The target is an SprT-like domain-containing protein from Thioalkalivibrio.

Target sequence: MHHRLTATQEAAIREAAGQFYYRMAALPIPAIRFDLRGRSAGQWRLRDGIETLRFNPEAFLRDWDSHFPATIAHEVAHSLVYRRLAPARPRPHGPEWRSIMAQLGFAPEVTHRTPLSGRRSRVYLYQCGCRMHRLGPRRHYLVTRRGYRYSCSQCGTTLHYGNRMEWQPA

Starting minibinder sequence: MSKLTIEEAKEKLRKIAKKDVEKALKKYGVNSKKDKKLMLEIIESNVSNLDIKSKAYYNKLFKYLQKQVKAFAKSQ

Predicted complex (target, then binder):
């Protein structure tokens, strides 16, 4: 069962988005949808040159004050970086995005950012008789779900999953 | 000259923008129901803004709608 925002709540989100675009002299406003699911509260999406802002009703219903209007500003800022710098693709939460967030009236939340913390892929730590190995999700799936084995090219022994994972830059 | 309510002005603008989009879709041969729906959603996003009365704003919206329809045509 999917919870839906009220018409009043949707209107408030559309109005906030519009005010951000207006204040940045960056009208017009892209399509806005309330069809996002999962853990993210909002998304700026570009498909075939067409922008859409998507918002997650359950996230907003669960904690309105955390998301309204900060999540809306977050997605508008991605749109404005795109419009100003296309075809260039700077890092999503880089200096350009942070500058626009500040102009919208939001201190950029510093998740203590390192070059490694942005778009990351998961790696799984495996050991052989001589060293540690890092396997990506595809190989990890094959080992754990399909019974595949990999051998160390150096010592020849089978890699075993050590029940640890890390994030590494994508 | 009679003054429209805010809601009457929004509806008038919505109708104008819909006509302009329909003309552009026909001109560029875009028939996709999905693409038409997305164009209508763009119109609604912009009509909801209370400052849409400006001719300069409407001209920006019109140009944006034309650009988006052309993008759909190129991707077909």
């Amino acid at each position: 069962m999917h919870h839906r925002l009220t018409a009043t709540q949707e209107a408030a989100i559309r109005e906030a988005a519009g005010q951000f675009y207006y204040r940045m002299a960056a009208l017009p406003i892209p399509a806005i949808r309330f069809d996002l699911r999962g853990r993210s509260a909002g998304q700026w999406r570009l498909r075939d040159g067409i922008e859409t802002l998507r918002f997650n009703p359950e996230a907003f219903l669960r904690d309105w004050d955390s998301h309204f209007p900060a999540t809306i500003a977050h997605e508008v800022a991605h749109s404005l970086v795109y419009r100003r710098l296309a075809p260039a693709r700077p890092r999503p939460h880089g200096p350009e995005w942070r500058s626009i967030m500040a102009q919208l009236g939001f201190a950029p939340e510093v998740t203590h950012r390192t070059p490694l913390s942005g778009r990351r892929s998961r790696v799984y730590l495996y050991q052989c008789g001589c060293r540690m190995h890092r396997l990506g999700p595809r190989r990890h799936y094959l080992v754990t779900r399909r019974g595949y084995r990999y051998s160390c090219s150096q010592c020849g022994t089978t890699l075993h999953y050590g029940n640890r994972m890390e994030w590494q830059p994508a | 000259m009679s003054k429209l309510t805010i809601e009457e002005a929004k509806e008038k603008l919505r109708k104008i923008a819909k006509k302009d989009v329909e003309k552009a879709l026909k001109k560029y041969g875009v028939n996709s129901k999905k693409d038409k729906k997305l164009m209508l959603e763009i119109i609604e996003s912009n009509v909801s803004n209370l400052d849409i009365k400006s001719k300069a704003y409407y001209n920006k919206l019109f140009k944006y709608l034309q650009k988006q329809v052309k993008a759909f045509a190129k991707s077909q």

All structures and effects on binding described here are computed predictions, and none is a laboratory measurement.

## Mutant 1: L61E

Binder L61, in helix 3, only grazes target P28. L61E is predicted to impair binding severely, and the starting sequence remains the working design. The model cannot place the mutant reliably on the target. A charge at this hydrophobic position may disturb the binder's own packing.

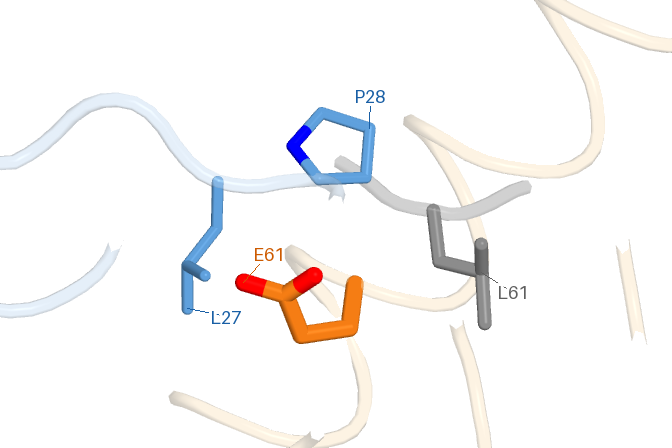
L61E laid onto the earlier design's pose near target L27 and P28, with the old side chain gray, the new one orange and target residues blue. Throughout, dashed lines are the polar contacts of just the one model drawn; some don't hold up in repeat predictions, and the text doesn't count them.

## Mutant 2: L50P

Binder L50 lies in the loop between helices 2 and 3 and makes no consistent target contact. The predicted effect of L50P is positive, and the mutant becomes the working design. P50 rests against target Y22, while binder L61 and Y64 gain contacts with target P28 and P30, respectively. Proline rings pair well with aromatic rings, and proline may also stiffen the loop.

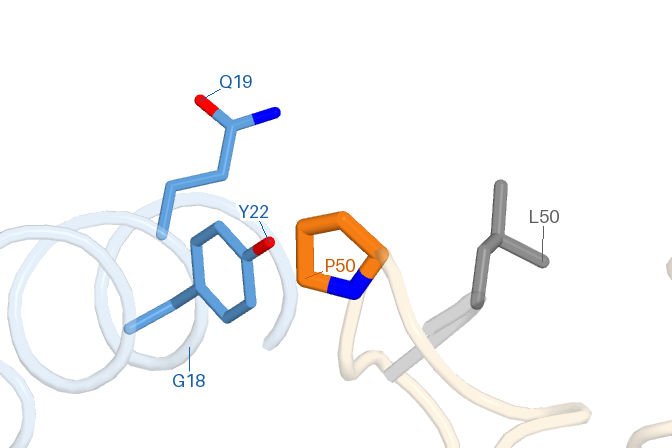
L50P with target G18, Q19 and Y22.

## Mutant 3: E44R

In helix 2, binder E44 brushes target R14. By the model, E44R is far less likely to bind, and it is discarded. R44 brings a positive charge close to R14, so repulsion is the likely cause. The contacts gained with L50P disappear, although binder L38 picks up target I50.

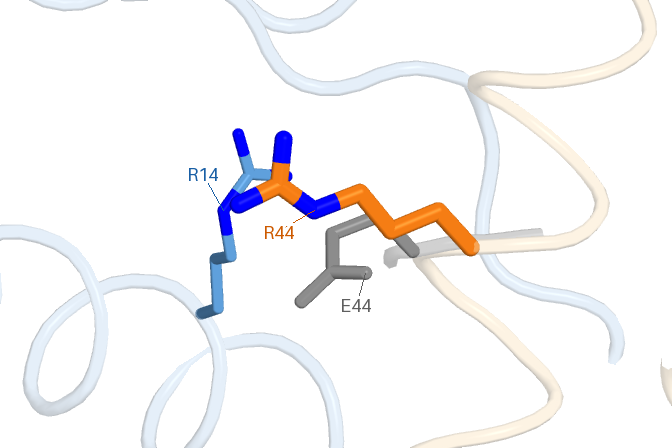
E44R with target R14.

## Mutant 4: F72L

Binder F72, in helix 3, lies against target I50. F72L is predicted to improve binding and is carried forward. Leucine keeps the I50 contact, and binder Y64 now reaches target I29. The smaller aliphatic side chain may fit this hydrophobic spot better than the ring does.

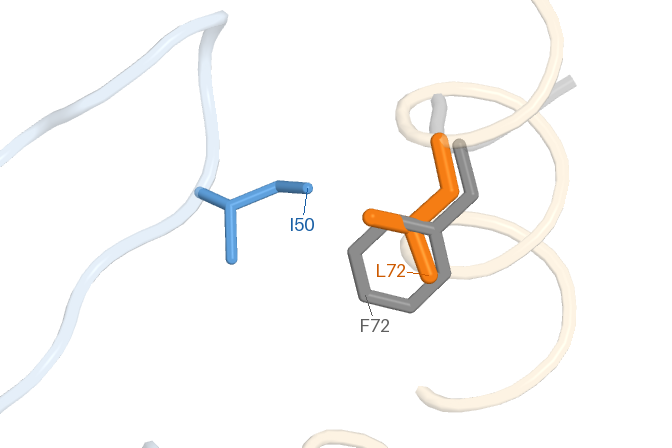
F72L with target I50.

## Mutant 5: A71S

Binder A71, in helix 3, also touches target I50. A71S leaves predicted binding about the same and is not retained. Serine preserves the contact, suggesting that the position tolerates a small polar group.

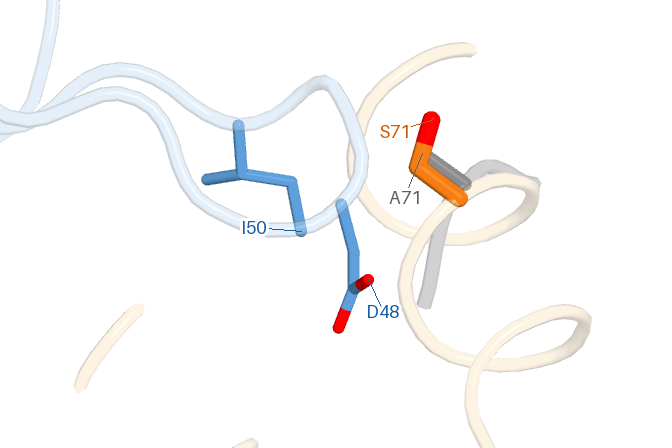
A71S with target D48 and I50.

## Mutant 6: I42L and K60I

Binder I42, in helix 2, contacts target A31, and binder K60, in helix 3, contacts target P28. Together, I42L and K60I have a strongly negative predicted effect, and neither is kept. L42 touches target P30 as well as A31, and I60 still meets P28. These contacts do not explain the decline, which cannot be assigned to either substitution alone.

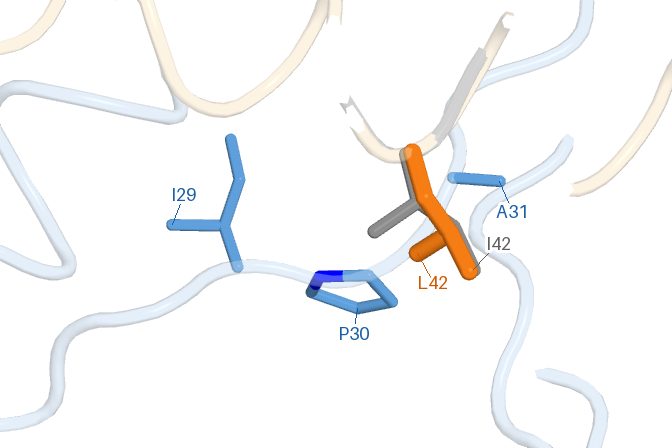
I42L with target I29, P30 and A31, with the old binder laid onto the new pose.

## Mutant 7: S45W and L61I

Binder S45, in helix 2, sits against target I29 and I32 and hydrogen-bonds to the backbone of P30 and I32. Binder L61, in helix 3, touches target P28. The combination of S45W and L61I is predicted to impair binding greatly and is dropped. No reliable bound arrangement emerges. Tryptophan probably cannot fit the space or reproduce the hydrogen bonds of serine, although L61I may also contribute.

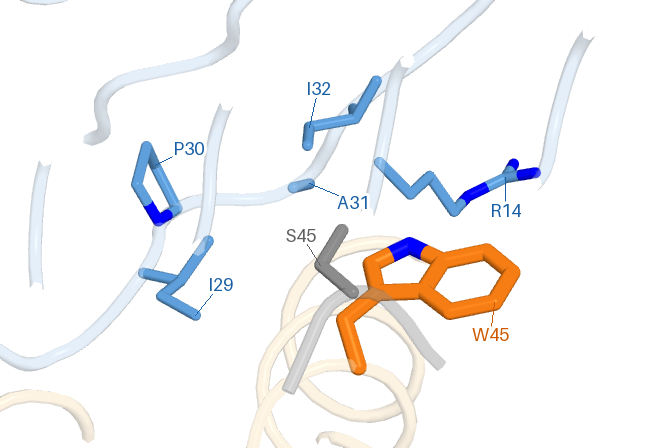
S45W with target R14, I29, P30, A31 and I32.

## Mutant 8: N49A and A71K

Binder N49, in the loop, contacts target L27, and binder A71, in helix 3, contacts target I50. With N49A and A71K, the model finds the design more likely to bind, and both enter the working design. A49 keeps the L27 contact, while K71 lies along target G49 and I50 and hydrogen-bonds to the G49 backbone. Binder P50 gains target G18, whereas binder L61 loses target P28 and binder Y64 loses target I29. Lysine's reach to the backbone plausibly helps, but neither substitution is tested alone.

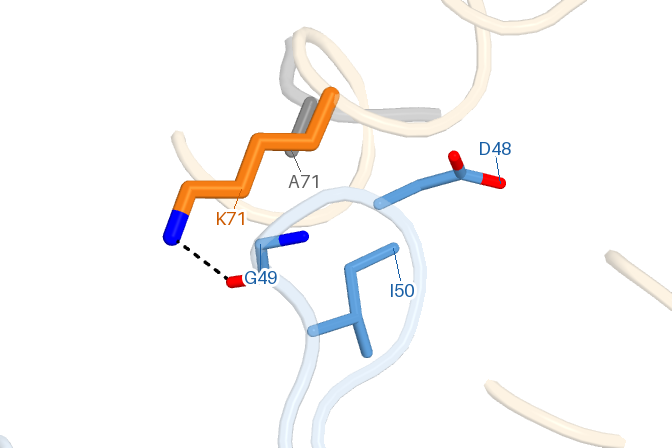
A71K with target D48, G49 and I50.

## Mutant 9: D35A

Binder D35, in helix 2, has no stable contact with the target. The predicted effect of D35A is neutral, so aspartate stays. Alanine does not engage the target either, which may explain the indifference, although binder L61 regains target P28.

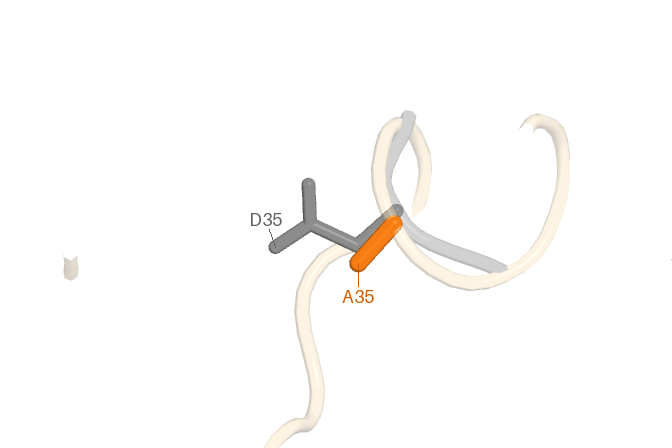
D35A, with no target residue close enough to draw.

## Mutant 10: Y64I

Binder Y64, in helix 3, leans on target P28. Y64I is predicted to impair binding and is set aside. I64 touches target L27 and P28, and binder E41 and Q68 gain target A31 and I50, respectively. However, binder S45 loses its packing and backbone hydrogen bond with target I32, and binder S48 leaves target R14. Replacing the ring with a branched side chain may shift the binder at the expense of helix 2.

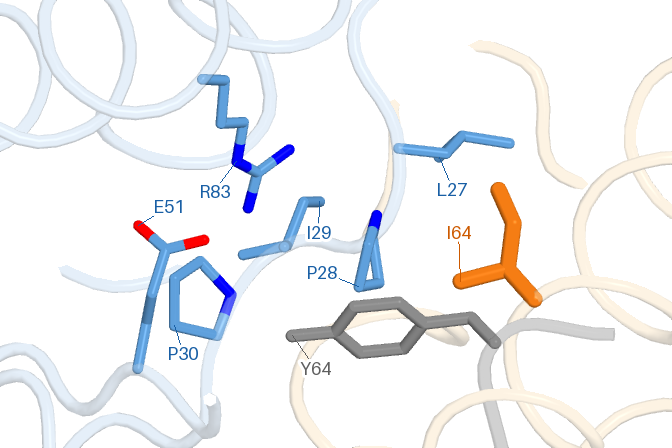
Y64I with target L27, P28, I29, P30, E51 and R83.

## Mutant 11: K67E

In helix 3, binder K67 lacks a consistent target partner. By the model, K67E is about as likely to bind as the working design, which is unchanged. Glutamate finds no partner either, so the charge here appears to matter little.

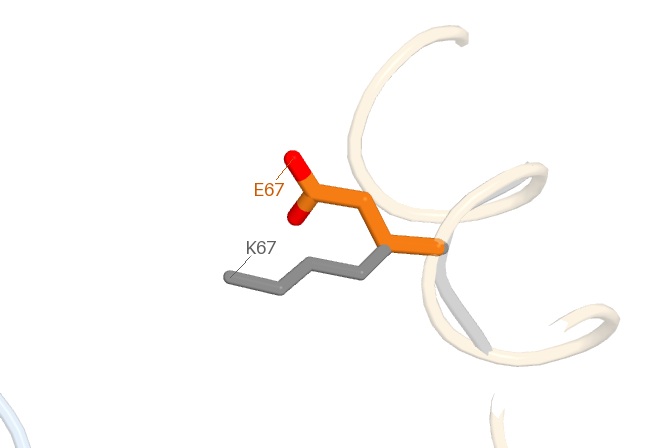
K67E, with no target residue near enough to show.

## Mutant 12: S75A

Binder S75, near the end of helix 3, touches target D48. S75A makes no appreciable difference to predicted binding and is not adopted. Alanine maintains the contact, suggesting that the hydroxyl is dispensable.

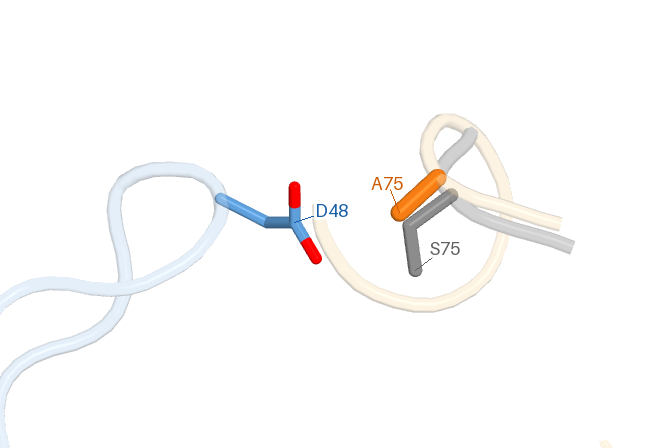
S75A with target D48.

## Mutant 13: Y57V

Binder Y57, in helix 3, rests on target L27. Predicted binding holds steady with Y57V, and the working design keeps tyrosine. Valine only skims L27, binder Y64 gains target P30, and binder S48 loses target R14. These changes may offset one another, or the ring may simply contribute little.

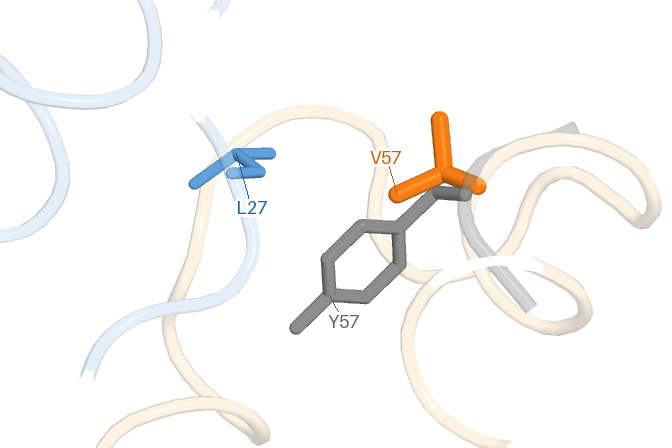
Y57V with target L27.

## Mutant 14: M39L

Binder M39, in helix 2, makes no persistent target contact. M39L is predicted to be neutral and is not carried forward. Leucine likewise stays off the interface, although binder Y64 gains target P30. The exchange of similar hydrophobic side chains is probably easy to accommodate.

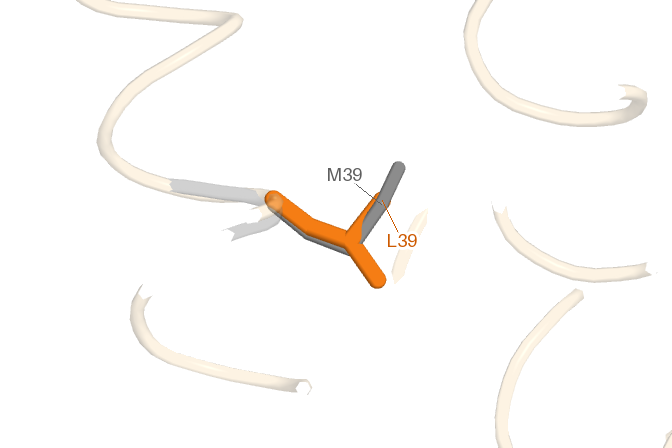
M39L, with no target residue within drawing range.

## Mutant 15: A56E and Y58Q

Neither A56 nor Y58, both in binder helix 3, steadily touches the target. Combining A56E and Y58Q leaves modelled binding essentially unchanged, and the working design stands. Neither new residue engages the target, which likely explains why the added polarity is tolerated.

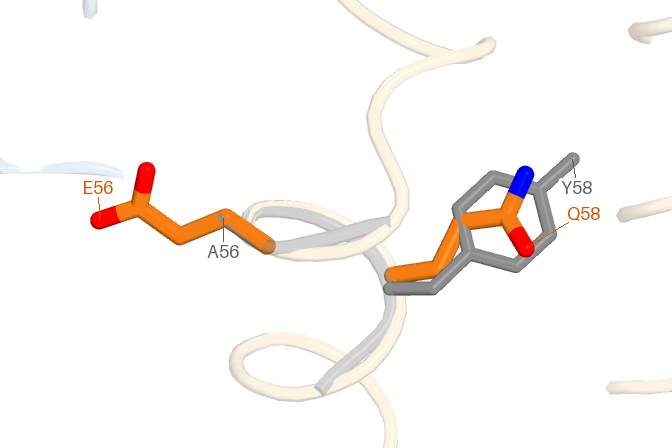
A56E and Y58Q, with no target residue close enough to draw.

## Mutant 16: L72P

Binder L72, in helix 3, sits against target I50. The predicted effect of L72P is strongly negative, so leucine is retained. Proline has no stable target contact, and binder S48, A49 and K71 lose their packing with target R14, L27 and G49, respectively. Lacking a backbone NH, proline probably distorts the helix as well as removing a hydrophobic contact.

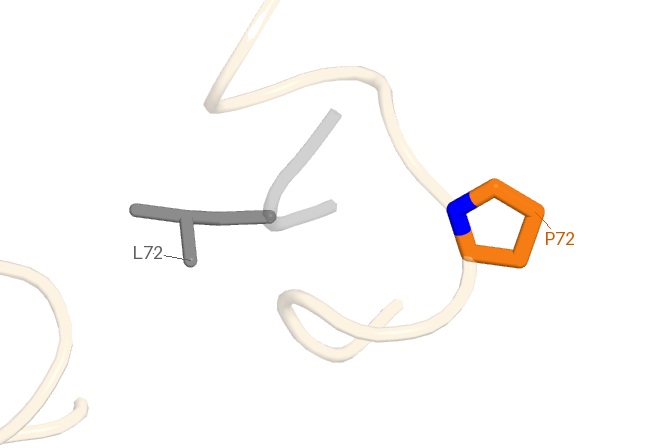
L72P, with the old binder laid onto the new pose and no target residue near enough to show.

## Mutant 17: L40E and S75A

Binder L40, in helix 2, has no regular target contact, while binder S75, in helix 3, touches target D48. The model rates the mutant with L40E and S75A about as likely to bind as the working design, and it is not kept. E40 stays clear of the target and A75 still meets D48, so the interface seems little disturbed.

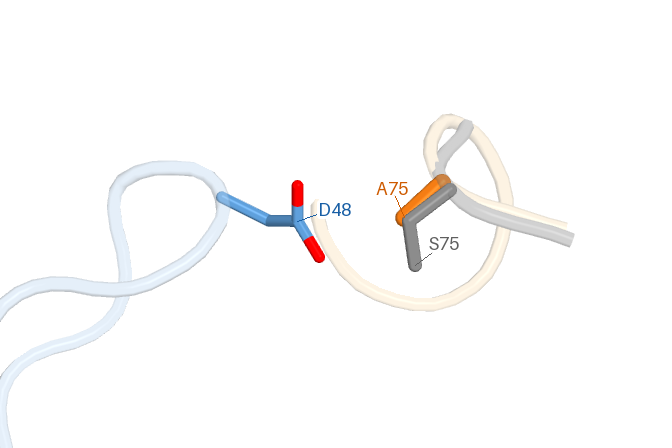
S75A with target D48.

## Final design and target preferences

The best design is mutant 8, which carries N49A, L50P, A71K and F72L. It is predicted to be far more likely to bind than the starting design, and its interface is modelled with confidence.

Final sequence: MSKLTIEEAKEKLRKIAKKDVEKALKKYGVNSKKDKKLMLEIIESNVSAPDIKSKAYYNKLFKYLQKQVKKLAKSQ

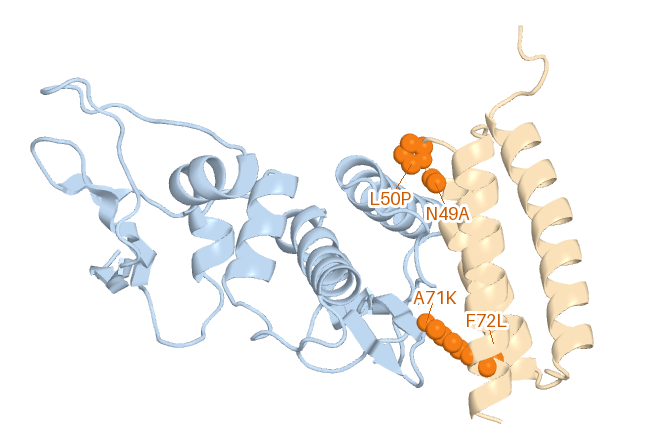
The whole final complex, with the target pale blue, the binder pale orange and side chains that differ from the start as orange spheres.

The predictions favor a binder whose helix 2 lies along the target loop from P28 to R33. Small polar side chains suit its center, where binder S45 and N46 hydrogen-bond to the target backbone. Acidic residues suit the flanking arginines: binder E41 forms a salt bridge with target R33, and binder E44 meets target R14. Binder L38 and I42 add hydrophobic contacts with target I50 and A31. The roles of L38, E41 and N46 rest on modelled contacts alone.

In the binder's loop, the predictions favor proline at position 50, against target G18, Q19 and Y22. In helix 3, they favor tyrosine over isoleucine at 64, beside target P28, and leucine over phenylalanine at 72, against target I50. Lysine at 71, which reaches the target G49 backbone, is favored in combination with alanine at 49.

The predictions argue against a positive charge at binder position 44, glutamate at 61 and proline at 72. They also disfavor I42L with K60I and S45W with L61I, though only as pairs. The substitutions tried at binder positions 35, 39, 40, 56, 57, 58, 67 and 75 have little predicted effect.